Designing a minibinder against a Paludibaculum ACT domain-containing protein

The target, an ACT domain-containing protein from Paludibaculum: MAEIVTYFSLTVANKPGEGAKLLTSLKDAGINMLAFWGYPVKGKKAQLDIAPTDPKAFTKAAKKLGLEVSAKQSSLYVAGADQPGTVAESLAKLAAAGISVRAAQALSTGDGKFAVLIQVADDDVKKAKKALK

The starting minibinder, 69 residues long: SALSWEEVAEESRRVMEFFGLDPDGPLLIVVAALPEGEEVDLEELERLLRRARRESGPDRIVVVTLRPS

The site has two main regions. In one, the binder's first helix lies against the target's loop and helix from N14 to L23 and its neighbouring strands, which carry F36, P40 and L48. In the other, the binder's second helix meets the target helix bearing V87 and L91, while its second strand pairs with target residues A104 to S108. All structures and binding outcomes here come from a prediction model, not from measurement.

Each mutant is compared with the parent, the best design so far, and its changes carry forward only if it becomes the new parent. Changes always refer to binder residues.

Which way does predicted binding move with L45->F and I61->A together? Upward, and this mutant becomes the parent. In the second helix, L45 touches target V87, whereas F45 also reaches L91, A104 and A106, apparently filling a hydrophobic space between helix and strand. In the binder's second strand, position 61 trades target L107 for T109. This comparison alone cannot divide the credit.

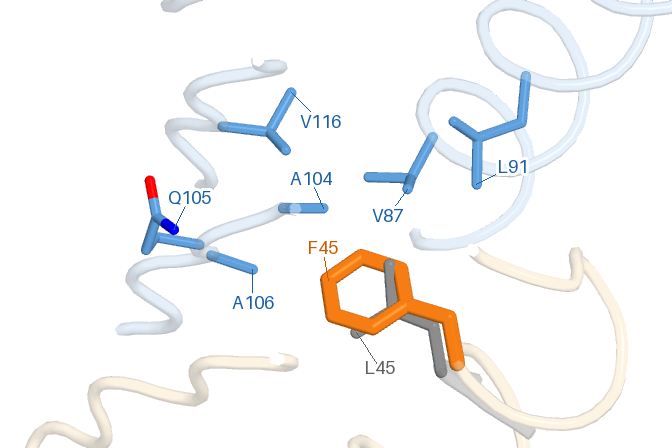
L45->F near target V87, L91, A104 and A106, with the old side chain gray, the new one orange and target residues blue. The close-ups each come from a single predicted structure, whose polar contacts are dashed; only those that persist from model to model count as bonds in the text.

Could you say whether L49->Q is likely to help or hurt the interaction? Probably neither; predicted binding is about the same, and the parent stays. This second-helix position exchanges contact with target F114 for contact with V87, so glutamine seems to be accommodated without adding anything.

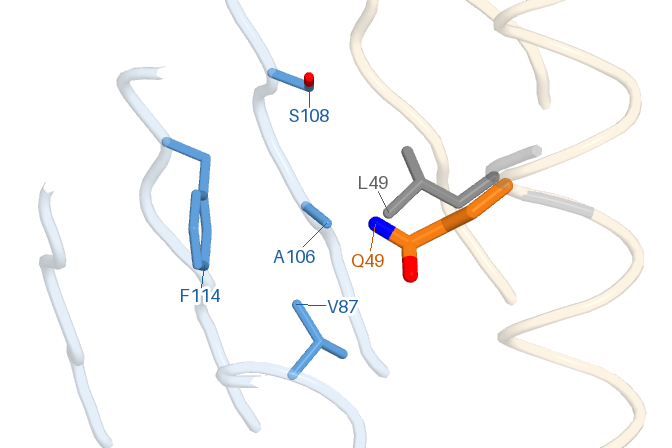
L49->Q near target V87 and F114.

What is the modelled binding outcome of F45->S? A reduction. The small, polar serine only grazes target L91, probably leaving the ring's hydrophobic space empty. The nearby binder loop also loses its hydrogen bonds from E39 to target S100 and from V40 to target V101. A new bond from binder E46 to the backbone of target G85 does not make up the difference.

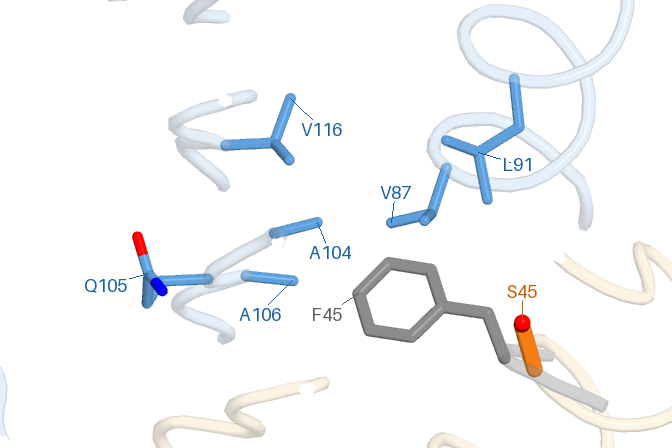
F45->S near target V87, L91, A104 and A106.

Up, down or flat: how does F45->L affect predicted binding? Down. Leucine keeps target A104 and A106 but gives up V87 and L91, suggesting that it is too small to span both strand and helix. Because binder A61 is still present, this reversal shows that phenylalanine contributes in its own right.

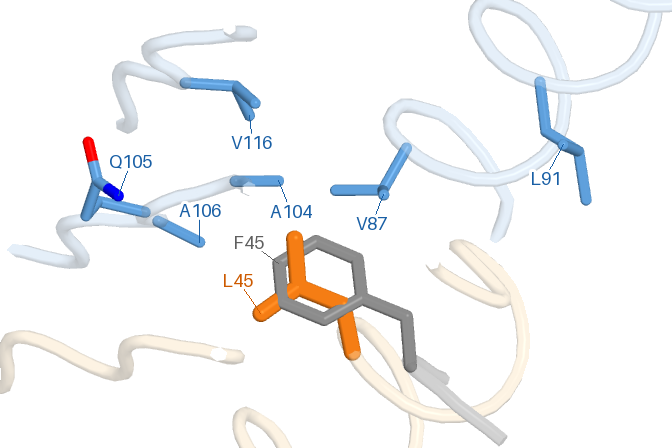
F45->L near target V87, L91, A104 and A106.

What is F18->A expected to do to the interaction? Loosen it greatly, to the point that the binder cannot be placed reliably. In the parent's first helix, F18 nestles against target V12, E18, G19 and A46, while its backbone hydrogen-bonds to target G17 through A20. Alanine has the same backbone groups, so the ring is probably what holds them in position.

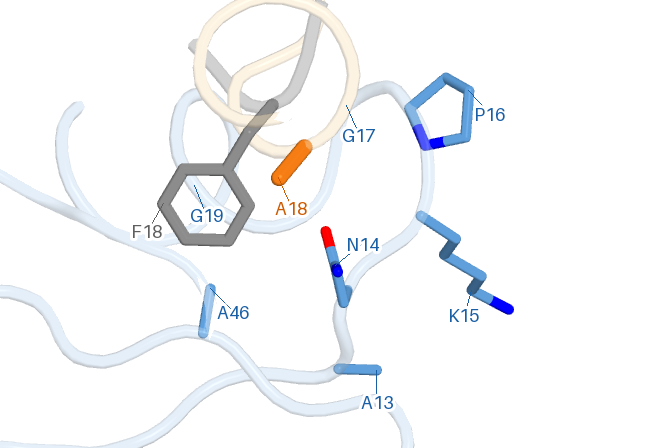
F18->A near the target's A13 to G17 stretch, G19 and A46.

In which direction does computed binding move with V15->I? Nowhere; it stays about flat, and V15 remains. Valine in the first helix skims target G38, Y39 and P40. The larger isoleucine rests properly against them, and binder F18 gains target N14, yet the closer fit brings no clear benefit.

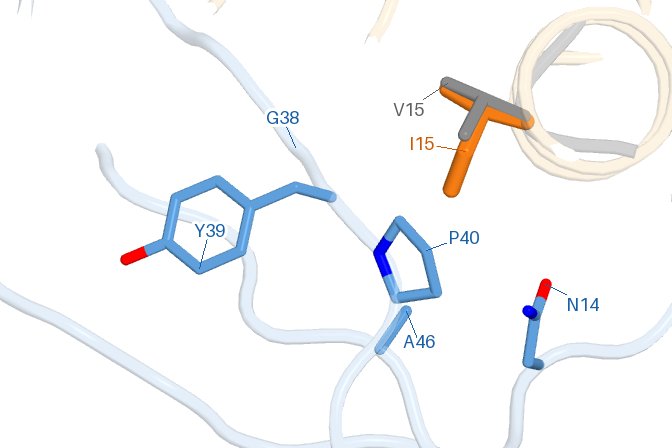
V15->I near target G38, Y39 and P40.

Would you expect V64->F to help or hurt the interaction? It is predicted to hurt. Either residue in this strand position makes a backbone hydrogen bond to target A106, and the ring adds no contact. Meanwhile, binder E39 and V40 lose their bonds to target S100 and V101, so the extra bulk may disturb how the binder sits.

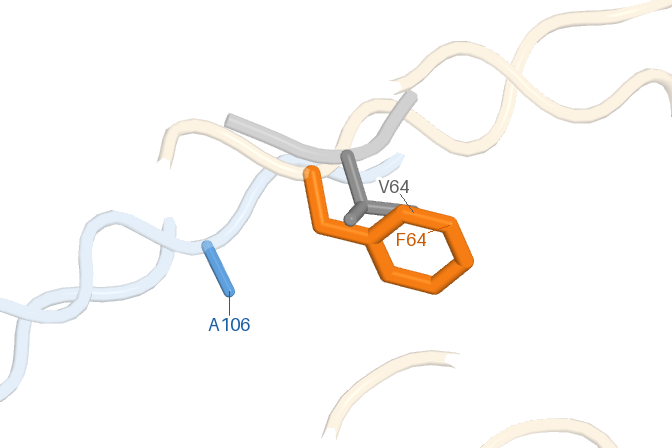
V64->F beside target A106.

What is the predicted binding outcome of E11->K? A reduction. Both side chains lean on target P40 from the first helix. Elsewhere, binder R67 gains hydrogen bonds to target Y39 and Q119, while binder P68 leaves target A103. The charge reversal may be unfavorable, but the contacts give no clear explanation.

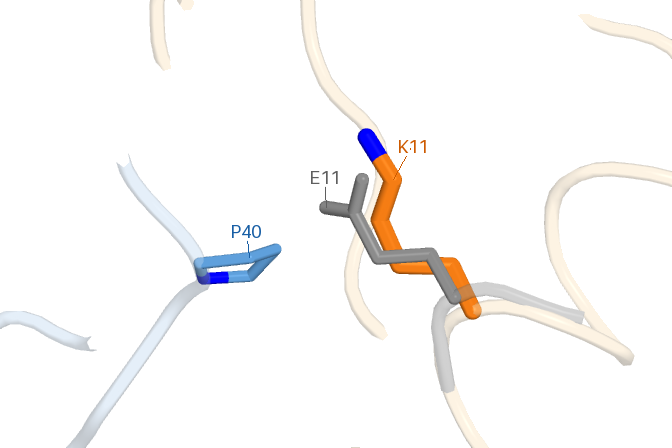
E11->K beside target P40.

Does V63->L send modelled binding up, down or neither? Up, and this mutant becomes the parent. Valine in the second strand only brushes target A106 and L107, whereas leucine settles against L107. Its longer reach plausibly adds hydrophobic packing across the paired strands, although binder P68 loses target A103.

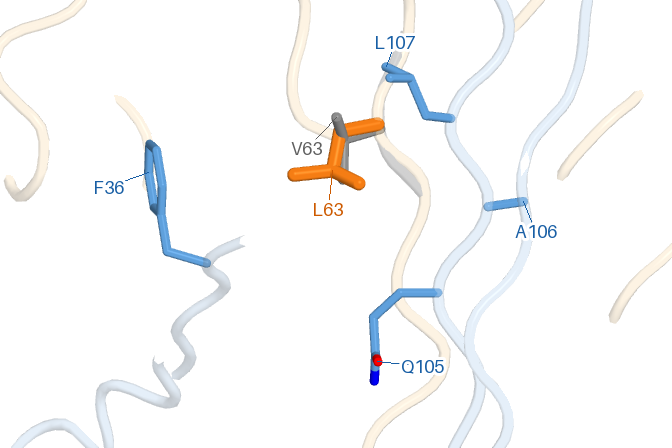
V63->L near target F36, A106 and L107.

What do F19->R and L42->M together do to the predicted interaction? They loosen it severely, and no dependable bound arrangement emerges. In the parent, first-helix F19 sits among target G19, L23, F36, W37, G38 and L48, and second-helix L42 touches target A88 and L91. Putting a charge into the hydrophobic pocket around F19 is a likely cause, but neither change is tested alone.

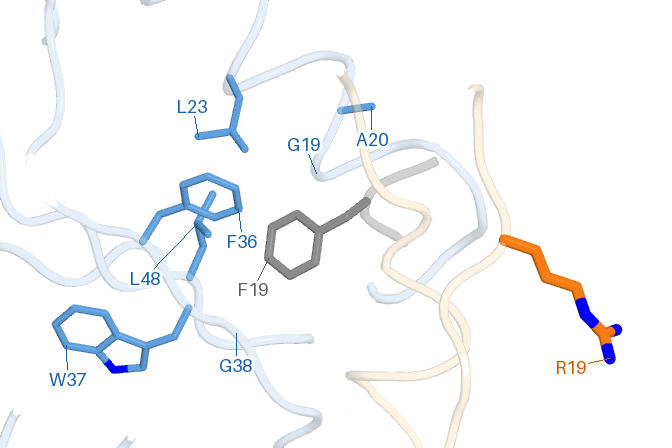
F19->R, laid onto the parent's pose, near target L23, F36, W37 and L48.

Which way does computed binding move with R53->F? Sharply downward. Arginine in the second helix hardly reaches target S108, while phenylalanine meets target F114. Binder L49 and R50 gain target P84, but binder F45 loses target A106 and binder P68 loses target Y39. These mixed shifts do not readily explain so large a fall.

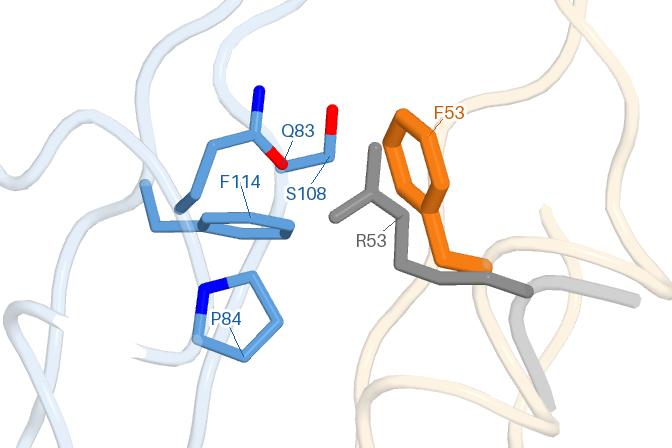
R53->F near target Q83, P84, S108 and F114.

Can you tell whether V64->A is likely to help or hurt binding? It is predicted to hurt badly. The backbone bond to target A106 survives, and binder F45 even gains target Q105, so the contacts leave the loss unexplained. Since both a larger and a smaller residue fare worse, valine's size and preference for strands may support the binder's own structure.

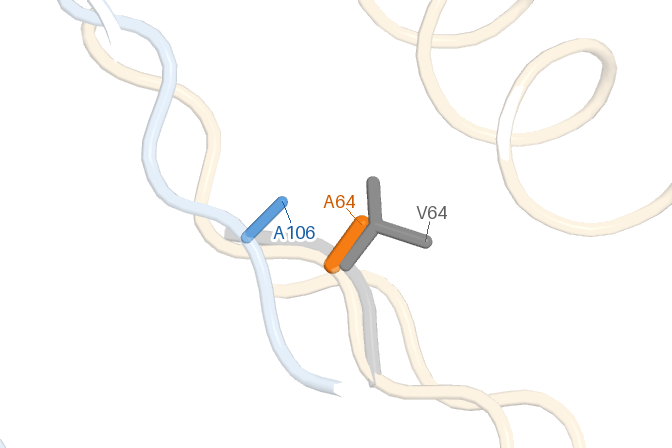
V64->A beside target A106.

What binding outcome is expected from F45->R? A large reduction, with the binder's placement left uncertain. The parent's ring lies against target V87, L91, A104 and A106, all nonpolar. Their side chains offer no partner for a charge, which probably makes arginine costly to bury.

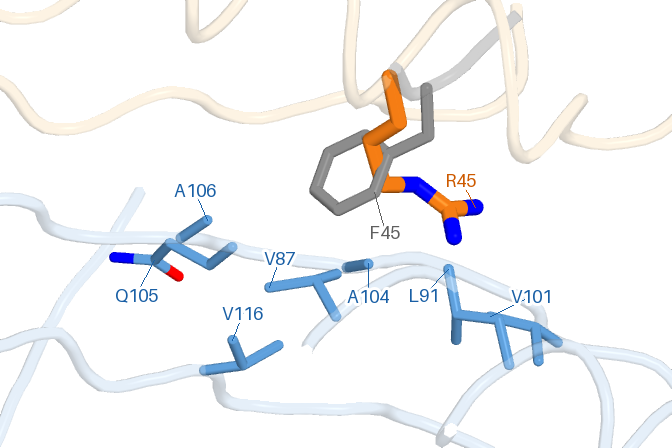
F45->R near target V87, L91, V101, A104 and A106.

Up, down or flat: where does R14->E take predicted binding? Up, and this mutant becomes the parent. Arginine in the first helix has no stable contact with the target, whereas glutamate hydrogen-bonds to target N14. That polar link plausibly accounts for the gain, even as binder P68 loses target Y39.

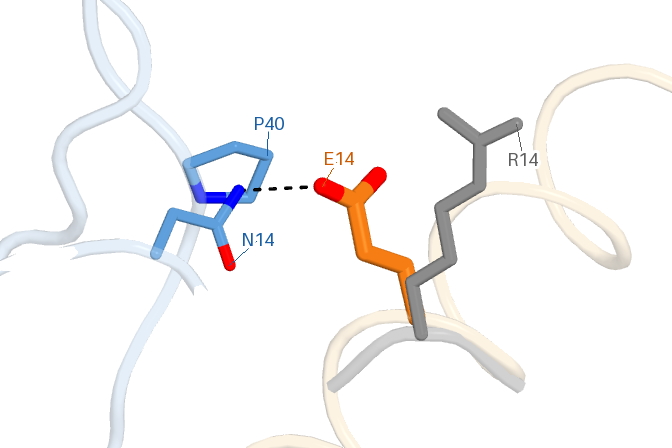
R14->E near target N14 and P40.

What does E39->G do to the modelled interaction? It loosens it. Glutamate in the binder's loop touches and hydrogen-bonds to target S100, while glycine makes no lasting contact. Neighbouring V40 also loses its backbone bond to target V101 and its contact with target A103. Removing the side chain and adding flexibility may let the loop drift.

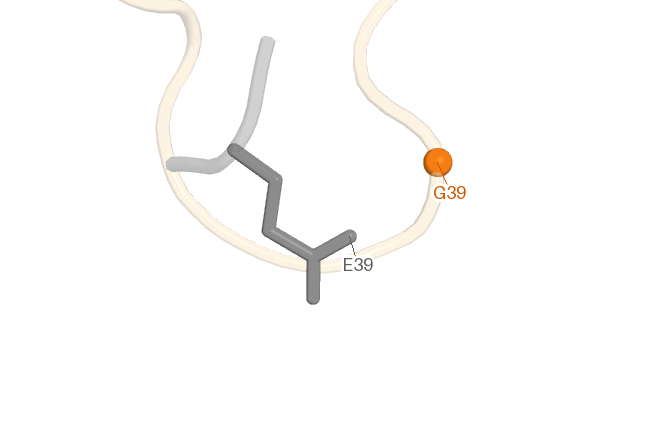
E39->G, with the old binder laid onto the new pose and no target residue close enough to draw.

In which direction is binding expected to move with F19->I? Steeply downward. In place of the ring's broad contact with the pocket around target L23, F36 and L48, isoleucine merely grazes target G19, A20 and F36. The bond from binder E14 to target N14 goes too. Hydrophobicity alone seems insufficient here.

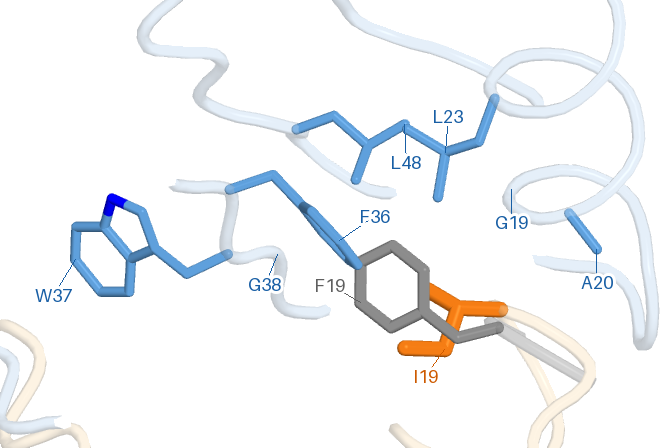
F19->I near target G19, A20, L23, F36 and L48.

Could you say whether F19->L is likely to help or hurt the interaction? It is predicted to hurt greatly. Leucine holds on to target G19 and F36 but misses L23, W37, G38 and L48. Together with the isoleucine result, this suggests that the pocket needs the reach and flat shape of an aromatic ring.

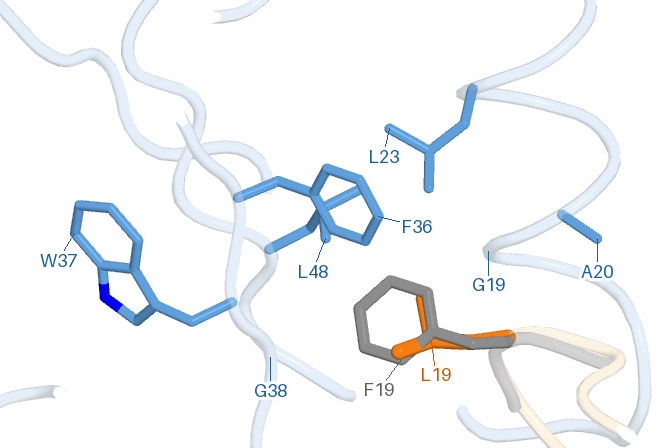
F19->L near target G19, L23, F36 and L48.

What is the computed binding outcome of R53->F in the present parent? An improvement, and this mutant becomes the parent. Here arginine forms a salt bridge with target D82, which phenylalanine trades for packing against target P84 and F114. Along the same helix, binder L42, F45 and E46 gain target A92, Q105 and P84 respectively, though binder F19 loses target W37 and binder L63 loses target L107. The helix may sit better this time. The parent in which this change fared far worse differs only by lacking R14->E, and the contacts do not establish why the result reverses.

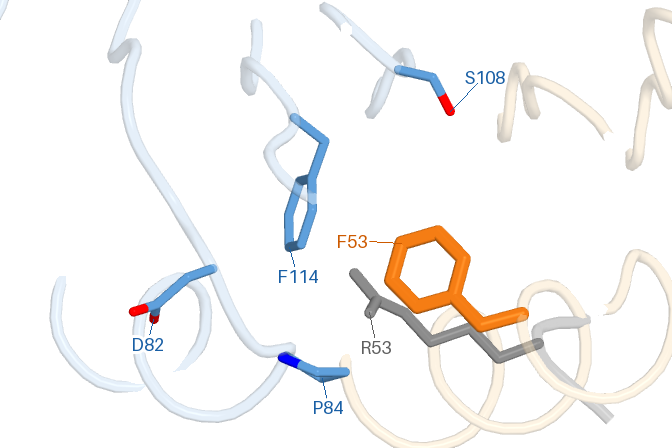
R53->F near target D82, P84, S108 and F114.

The best design overall carries R14->E, L45->F, R53->F, I61->A and V63->L. It is predicted to bind far better than the starting design, and its interface is modelled with confidence.

Its sequence: SALSWEEVAEESREVMEFFGLDPDGPLLIVVAALPEGEEVDLEEFERLLRRAFRESGPDRAVLVTLRPS

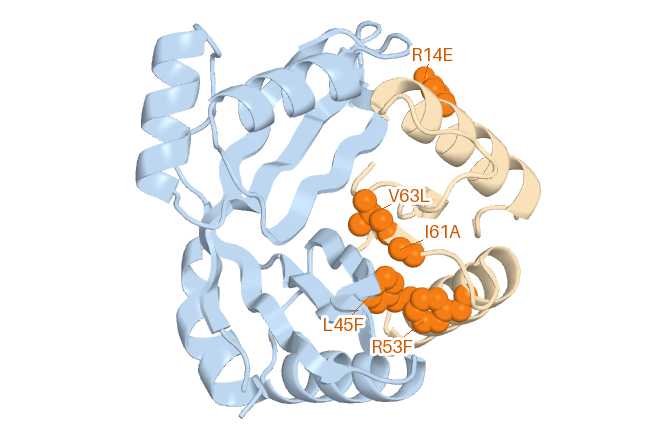
The whole final complex, with the target pale blue, the binder pale orange and the side chains that differ from the start as orange spheres.

For this target, the predictions favor phenylalanine anchors at binder positions 18, 19 and 45. F18 lies against target V12 and A46 while its backbone bonds to the start of a target helix. F19 fills the pocket lined by target L23, F36 and L48, and F45 bridges target V87, L91 and A104. Avoid shrinking these anchors or making them polar; even leucine falls short at 19 and 45.

They also favor a binder strand whose backbone at V62, V64 and L66 pairs with target S108, A106 and A104, with valine preferred to alanine or phenylalanine at 64 and leucine preferred to valine at 63. Glutamates at binder 14 and 39 supply hydrogen bonds to target N14 and S100, while glycine at 39 and lysine at 11 are best avoided. Binder positions 15 and 49 tolerate the changes tried, and the separate value of A61 is unknown. Phenylalanine at binder 53 can cover target P84 and F114, but it is favored only in the design that already carries E14.